Engineer: Which surface of the target does this binder cover? The target is a helix-turn-helix domain-containing protein from Alphaproteobacteria, and the design is a 65-residue minibinder.

Target: MTEHVQIPLVQSIFTPSGEELVVISRAEYDELVAGMADLDDDAVAGRIIAESLAAIERGDDIALPEAVWNRLEARESPVRVLREFRSMTQKELAEAAGISQSYLSEIERGSREGTLSTIKAIAKALAVPLTVLTEDY

Starting binder: SIVLELLVAGVSEVPTTVDDPDEQLRRVGEVVAVLSERAAGDPEMVLILSRLHRKFRKYIERQAQ

In silico complex, binder last:
């Protein structure tokens, strides 16, 4: 529940030095335009959004459902989480990545790390950025 | 888009009213949940909101150290 914004037509609050806050207080102005984070170039939220959308456009990041992110943060194997999200069996992913199913199973269990070229092939077969598979969750 | 503008507004207010990182995380989650419901007819936007939610969580966690 949002409790905040009041927009009186005009309120003036004068400082002891006679400074008017004014016209519209700066706080009221900022609240009215808070959705326009570009008015405040240092706004952290606006920067996070702009950087994230640019990364998604470049293919360096991907938008996934919250449930998928929850599994990744629960430290499940990223390869398994994304394979199941793509509705692929281990056999199908292994074939698409050009590796044996037993090698993929070892990677998913964490008993084998996989080479960079293998992880790249898996990322390509899953249609996800490599960084999603290698990120520290 | 109006959903992303509302996200910026809602999330930007959290640090100004709350210093507790756990409460900050809860409030960001509430903003994202409300906006996800508003965006339910736009599946791509829902996925984007989910990614942005995770990035805000990571940012808050890093600030708490």
């Amino acid at each position: 529940m949002t409790e905040h914004v009041q927009i009186p037509l005009v309120q003036s609050i004068f400082t002891p030095s006679g400074e008017e806050l004014v016209v519209i207080s700066r706080a009221e102005y900022d609240e009215l335009v808070a959705g326009m984070a570009d008015l405040d170039d240092d706004a952290v939220a606006g920067r996070i959004i702009a950087e994230s959308l640019a990364a998604i456009e470049r293919g360096d990041d991907i938008a996934l459902p919250e449930a998928v992110w929850n599994r990744l943060e629960a430290r499940e194997s990223p390869v398994r989480v994304l394979r199941e999200f793509r509705s692929m069996t281990q056999k199908e992913l292994a074939e698409a990545a050009g590796i044996s199913q037993s090698y993929l199973s070892e990677i998913e269990r964490g008993s084998r790390e996989g080479t960079l070229s293998t992880i790249k092939a898996i990322a390509k077969a899953l249609a996800v950025p490599l960084t999603v598979l290698t990120e520290d969750y | 888009s109006i959903v992303l503008e509302l996200l910026v507004a809602g999330v930007s207010e959290v640090p100004t009213t709350v210093d507790d990182p756990d409460e900050q995380l809860r409030r960001v989650g509430e903003v994202v949940a409300v906006l996800s419901e508003r965006a339910a007819g736009d599946p791509e936007m829902v996925l984007i909101l989910s990614r942005l939610h995770r990035k805000f969580r990571k940012y808050i966690e890093r600030q708490a150290q």

Analyst: A largely helical one, with a hydrophobic strip around target I48, I49 and L53 beside an acidic region that includes target D61, E66, E73 and E135. Binder helix 3 covers most of it, with help from helix 1. Every structure here is computed, and each effect comes from comparing predicted interfaces rather than from measurement.

Engineer: Is binding better after R54→A in the binder, or not?

Analyst: Better, yes, by a large predicted margin. On helix 3, arginine lies against target W69 and Y137 and forms salt bridges with target E73 and E135. Alanine keeps only the W69 contact. Meanwhile, binder R57 gains a salt bridge to target E66, and binder S50 loses its hydrogen bond to that residue's backbone. The smaller side chain may let the helix settle more comfortably. This becomes the working design.

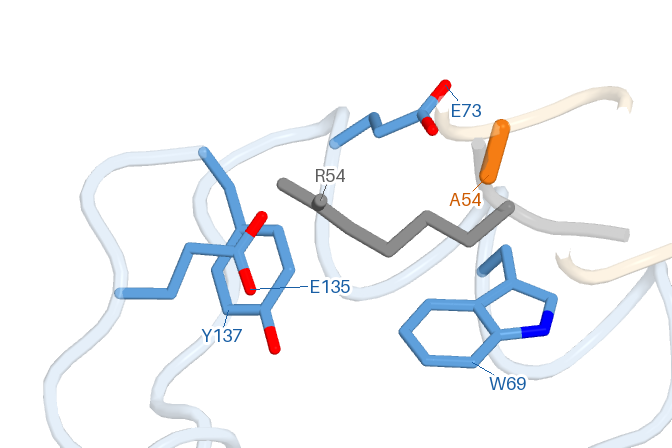
R54→A beside target W69, E73, E135 and Y137, with the old side chain gray, the new one orange and target residues blue. Throughout, dashed lines are the polar contacts of just the one model drawn; the discussion ignores those that don't recur across predictions.

Engineer: What's S12→N likely to do to binding?

Analyst: Likely nothing. Serine on helix 1 hydrogen-bonds to target D42, and asparagine bonds to its backbone instead. The binder shifts and its K55 meets target I48, but the exchange looks even, so serine stays.

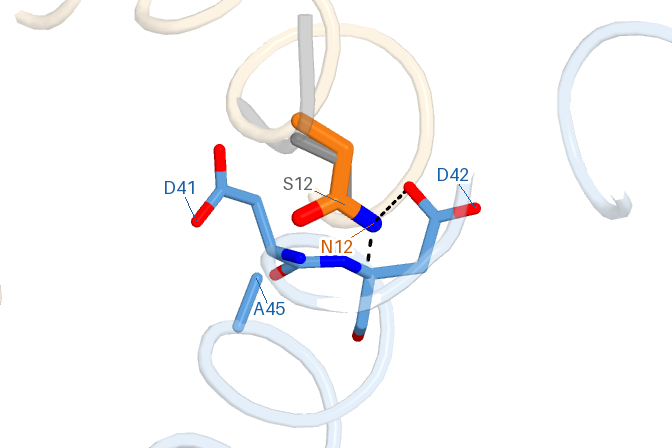
S12→N near target D41, D42 and A45, with the old binder overlaid on the new pose.

Engineer: Rate S50→E: helps, hurts, or neutral?

Analyst: Hurts badly, in the prediction. Serine on helix 3 hydrogen-bonds to target E66. Glutamate rests against target P65 and E66 and bonds to the latter's backbone, while binder S12 loses its hydrogen bond to target D42. Placing one acid beside another probably outweighs the new contacts.

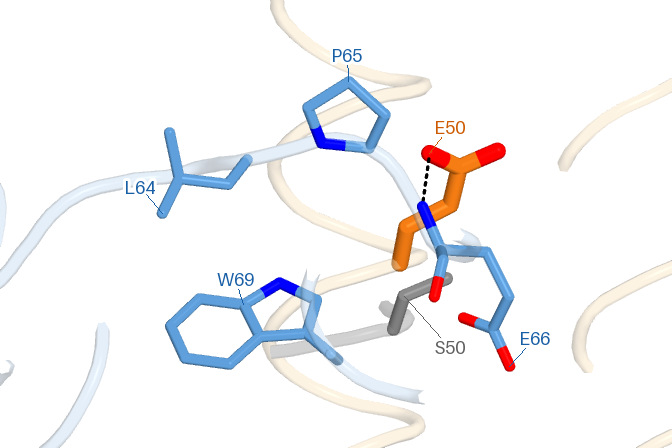
S50→E beside target L64, P65, E66 and W69.

Engineer: Is the K58→D variant going to bind the target worse?

Analyst: Yes, far worse, as modelled. Lysine on helix 3 makes a salt bridge with target E135 and a hydrogen bond to the backbone of target D136. With aspartate, the binder cannot be placed reliably. A short, negative side chain presumably both breaks those links and repels this acidic loop.

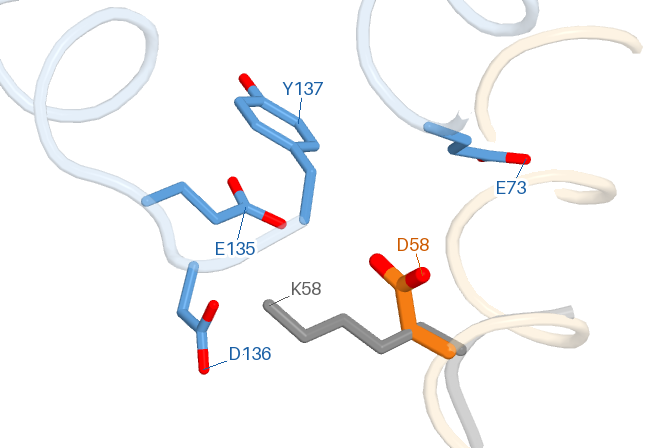
K58→D overlaid on the earlier pose, near target E73, E135, D136 and Y137.

Engineer: Explain how E13→D changes binding.

Analyst: It leaves predicted binding about as is. Glutamate on helix 1 contacts target A37, whereas aspartate, in a shifted pose, sits near the like-charged target D42. That looks unfavorable but carries no clear cost. The working design keeps glutamate.

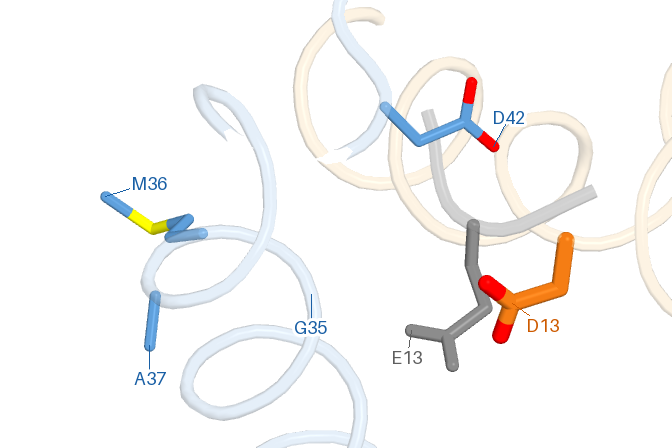
E13→D near target G35, M36, A37 and D42.

Engineer: Predict the direction in which L47→F shifts affinity.

Analyst: Downward; affinity likely drops steeply. Leucine on helix 3 nestles against the target's A63, L64 and P65 loop. Phenylalanine leaves the binding arrangement uncertain, perhaps because its rigid ring cannot fit there, however hydrophobic it is.

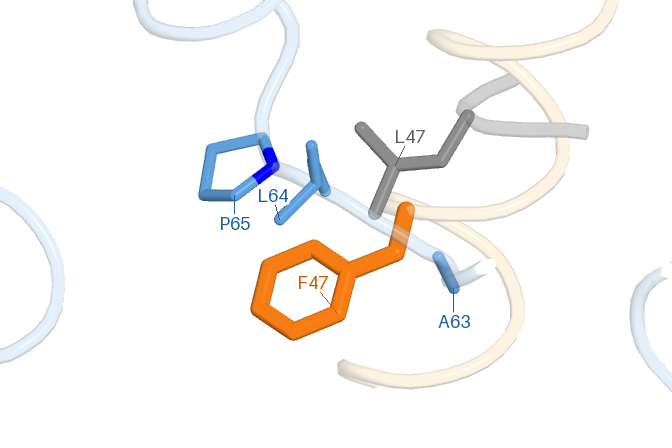
L47→F beside target A63, L64 and P65.

Engineer: Is binding better after V8→P, or not?

Analyst: No, it's predicted to be far worse. Valine on helix 1 leans on target I49, and with proline no dependable docking emerges. Proline lacks the backbone hydrogen a helix needs, so it may distort this one.

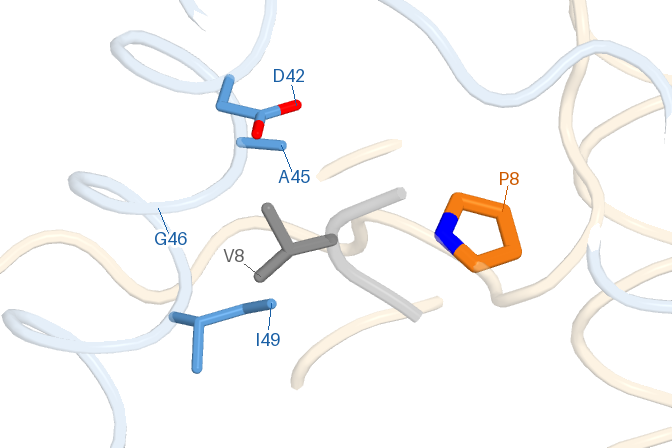
V8→P overlaid on the earlier pose, near target D42, A45, G46 and I49.

Engineer: What's F56→Y likely to do to binding?

Analyst: Likely diminish it greatly. Phenylalanine on helix 3 covers target A45, I48 and I49, while the tyrosine variant has no trustworthy placement. The added hydroxyl probably finds neither room nor a polar partner on that strip.

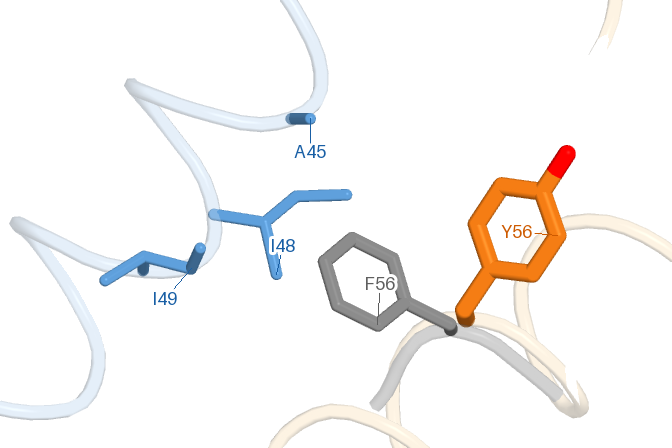
F56→Y overlaid on the earlier pose, beside target A45, I48 and I49.

Engineer: Rate V8→A: helps, hurts, or neutral?

Analyst: Helps, by the prediction. Where valine presses on target I49, alanine only grazes target A45, G46 and I49. Being small and well suited to helices, it may let helix 1 sit more easily against the target. It joins R54→A in the working design.

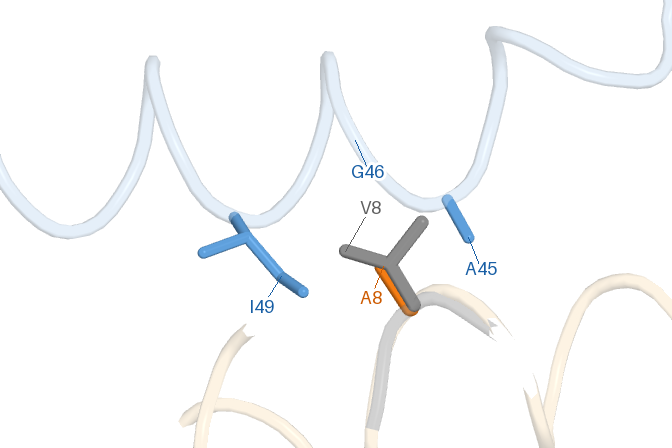
V8→A near target A45, G46 and I49, with the old binder overlaid on the new pose.

Engineer: Is the A8→F variant going to bind worse?

Analyst: Yes, weaker binding is expected. Alanine's light contacts disappear, and phenylalanine finds no lasting partner on the target. Taken with valine and proline, this suggests the position prefers something both small and helix-friendly.

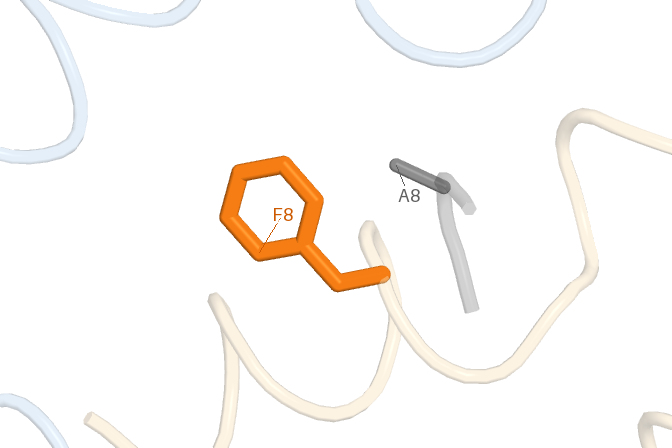
A8→F with the old binder overlaid on the new pose and no target residue close enough to draw.

Engineer: Briefly, how does V34→E change binding?

Analyst: It erodes predicted binding. Neither residue at this helix 2 position holds a contact with the target, yet the binder moves and its I48 leaves target L53. The effect may travel through the binder's own helix packing.

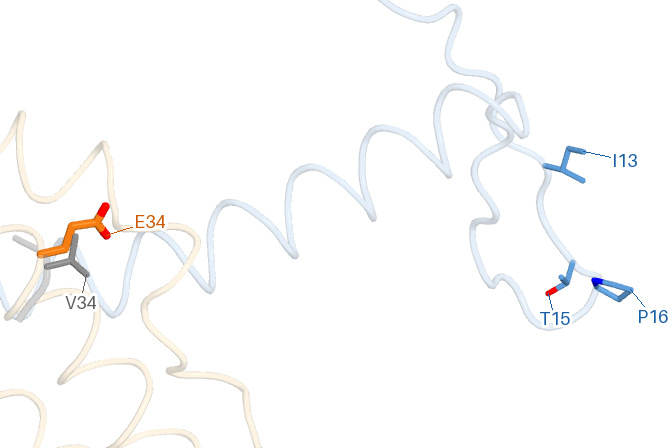
V34→E with target I13, T15 and P16.

Engineer: In which direction does V34→K shift affinity?

Analyst: Downward; affinity likely drops. Lysine also has no stable target contact, and again the pose changes and binder I48 parts from target L53. Since both charges hurt, losing valine's hydrophobic character is a likelier cause than the sign of the charge.

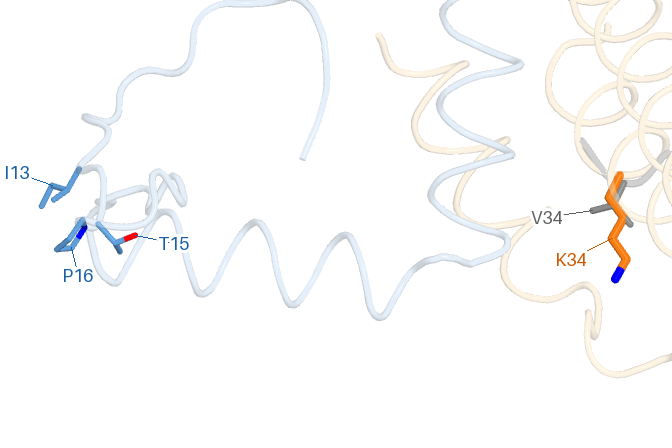
V34→K with target I13, T15 and P16.

Engineer: Is binding better after E5→V, or not?

Analyst: No, the computed binding is much worse. Glutamate on helix 1 has no regular target partner, and valine merely brushes target Y29. But the binder repositions, taking its L7 off target I49 and its I48 off target L53. Those losses may explain the drop, though the cause of the movement is unclear.

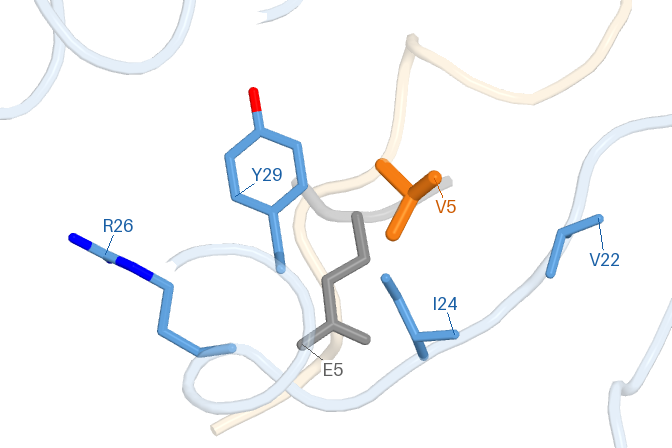
E5→V with target V22, I24, R26 and Y29.

Engineer: What are L6→M and P15→L together likely to do to binding?

Analyst: Likely enhance it. Both are on helix 1. Position 6 has no persistent target contact before or after, while position 15 goes from none to a faint touch on target V44. Replacing proline could steady the helix, and methionine could adjust internal packing, but neither mutation can be credited alone. Both enter the working design.

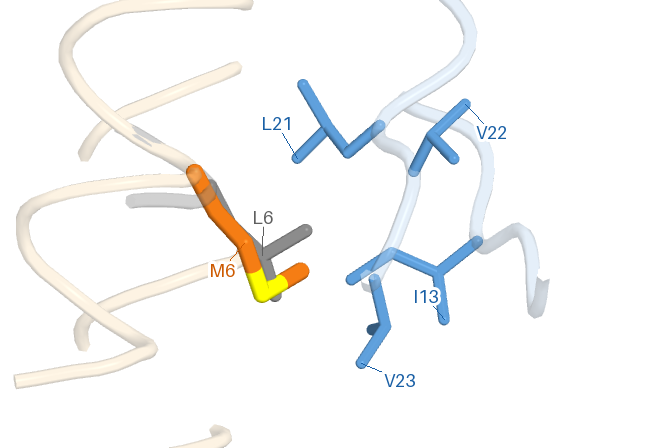
L6→M with target I13, L21, V22 and V23.

Engineer: Rate R57→S: helps, hurts, or neutral?

Analyst: Hurts, with a large predicted loss. Arginine on helix 3 forms salt bridges with target E66 and E73. Serine, short and uncharged, keeps neither, which probably removes an anchor on the acidic region.

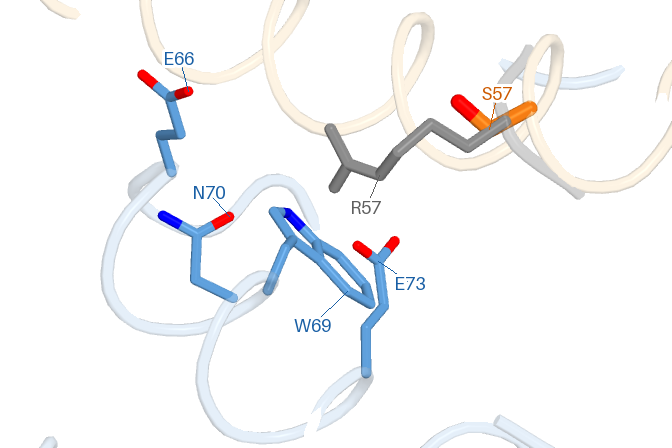
R57→S near target E66, W69, N70 and E73.

Engineer: Is the E13→L variant going to bind worse?

Analyst: No, about equally, as modelled. In the current working design, this helix 1 glutamate has no consistent target contact, and leucine adds none. As with aspartate, the position seems tolerant. Glutamate stays.

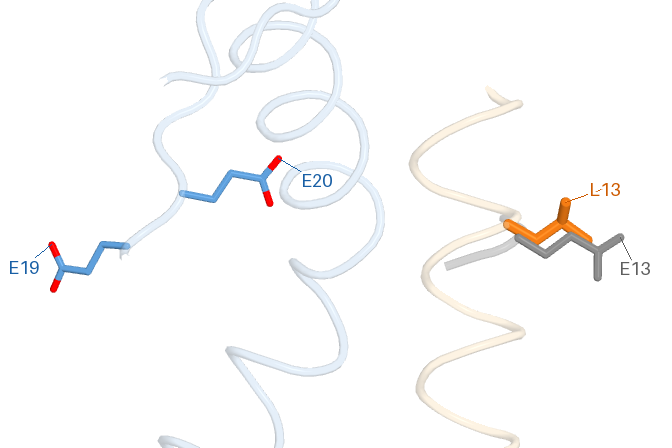
E13→L with target E19 and E20.

Engineer: Explain how V14→Y changes binding.

Analyst: It leaves expected binding essentially unchanged. Neither valine nor tyrosine at this helix 1 position engages the target steadily, so the ring apparently has nothing to add. Valine stays.

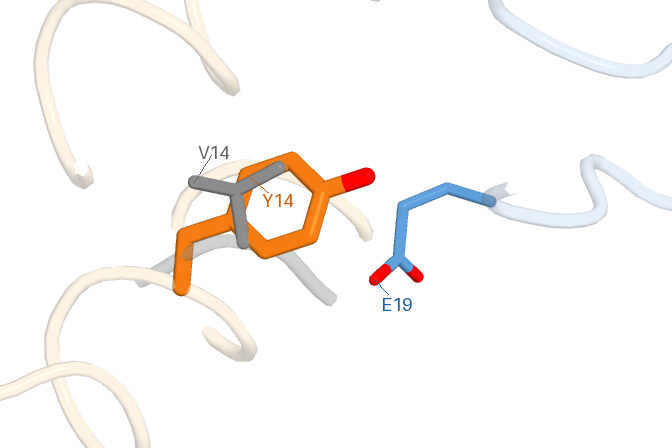
V14→Y with target E19.

Engineer: Which design comes out best overall?

Analyst: The one carrying L6→M, V8→A, P15→L and R54→A. It is predicted to bind far better than the start, with a confidently modelled interface.

Its sequence: SIVLEMLAAGVSEVLTTVDDPDEQLRRVGEVVAVLSERAAGDPEMVLILSRLHAKFRKYIERQAQ

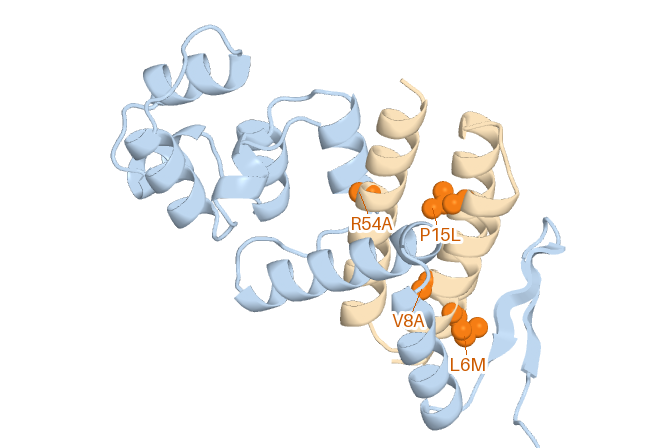
The final complex, with the target pale blue, the binder pale orange and side chains that differ from the start as orange spheres.

Engineer: So what does this target want from a binder?

Analyst: The predictions favor a helix 3 that matches both kinds of surface. Nonpolar binder I48, L52 and F56, along with the ring of Y59, cover the hydrophobic strip, supported by L4, L7 and V11 on helix 1. Binder L47 fits the target's A63 to P65 loop. Shape appears to matter, since even phenylalanine at 47 or tyrosine at 56 is strongly disfavored.

For the acidic region, they favor long, positive side chains: binder R51 and K55 toward target D61, binder R57 toward target E66 and E73, and binder R51 and K58 toward target E135. Small residues do better at other binder positions, with serine at 50 and alanine at 8 and 54, even though alanine at 54 gives up salt bridges.

Binder positions 12 to 14 tolerate the mutations tried, and M6 with L15 is favored as a pair. The predictions argue against acids at 50 or 58, serine at 57, proline or bulk at 8, charge at 34 and valine at 5, the last two despite lying outside the direct interface.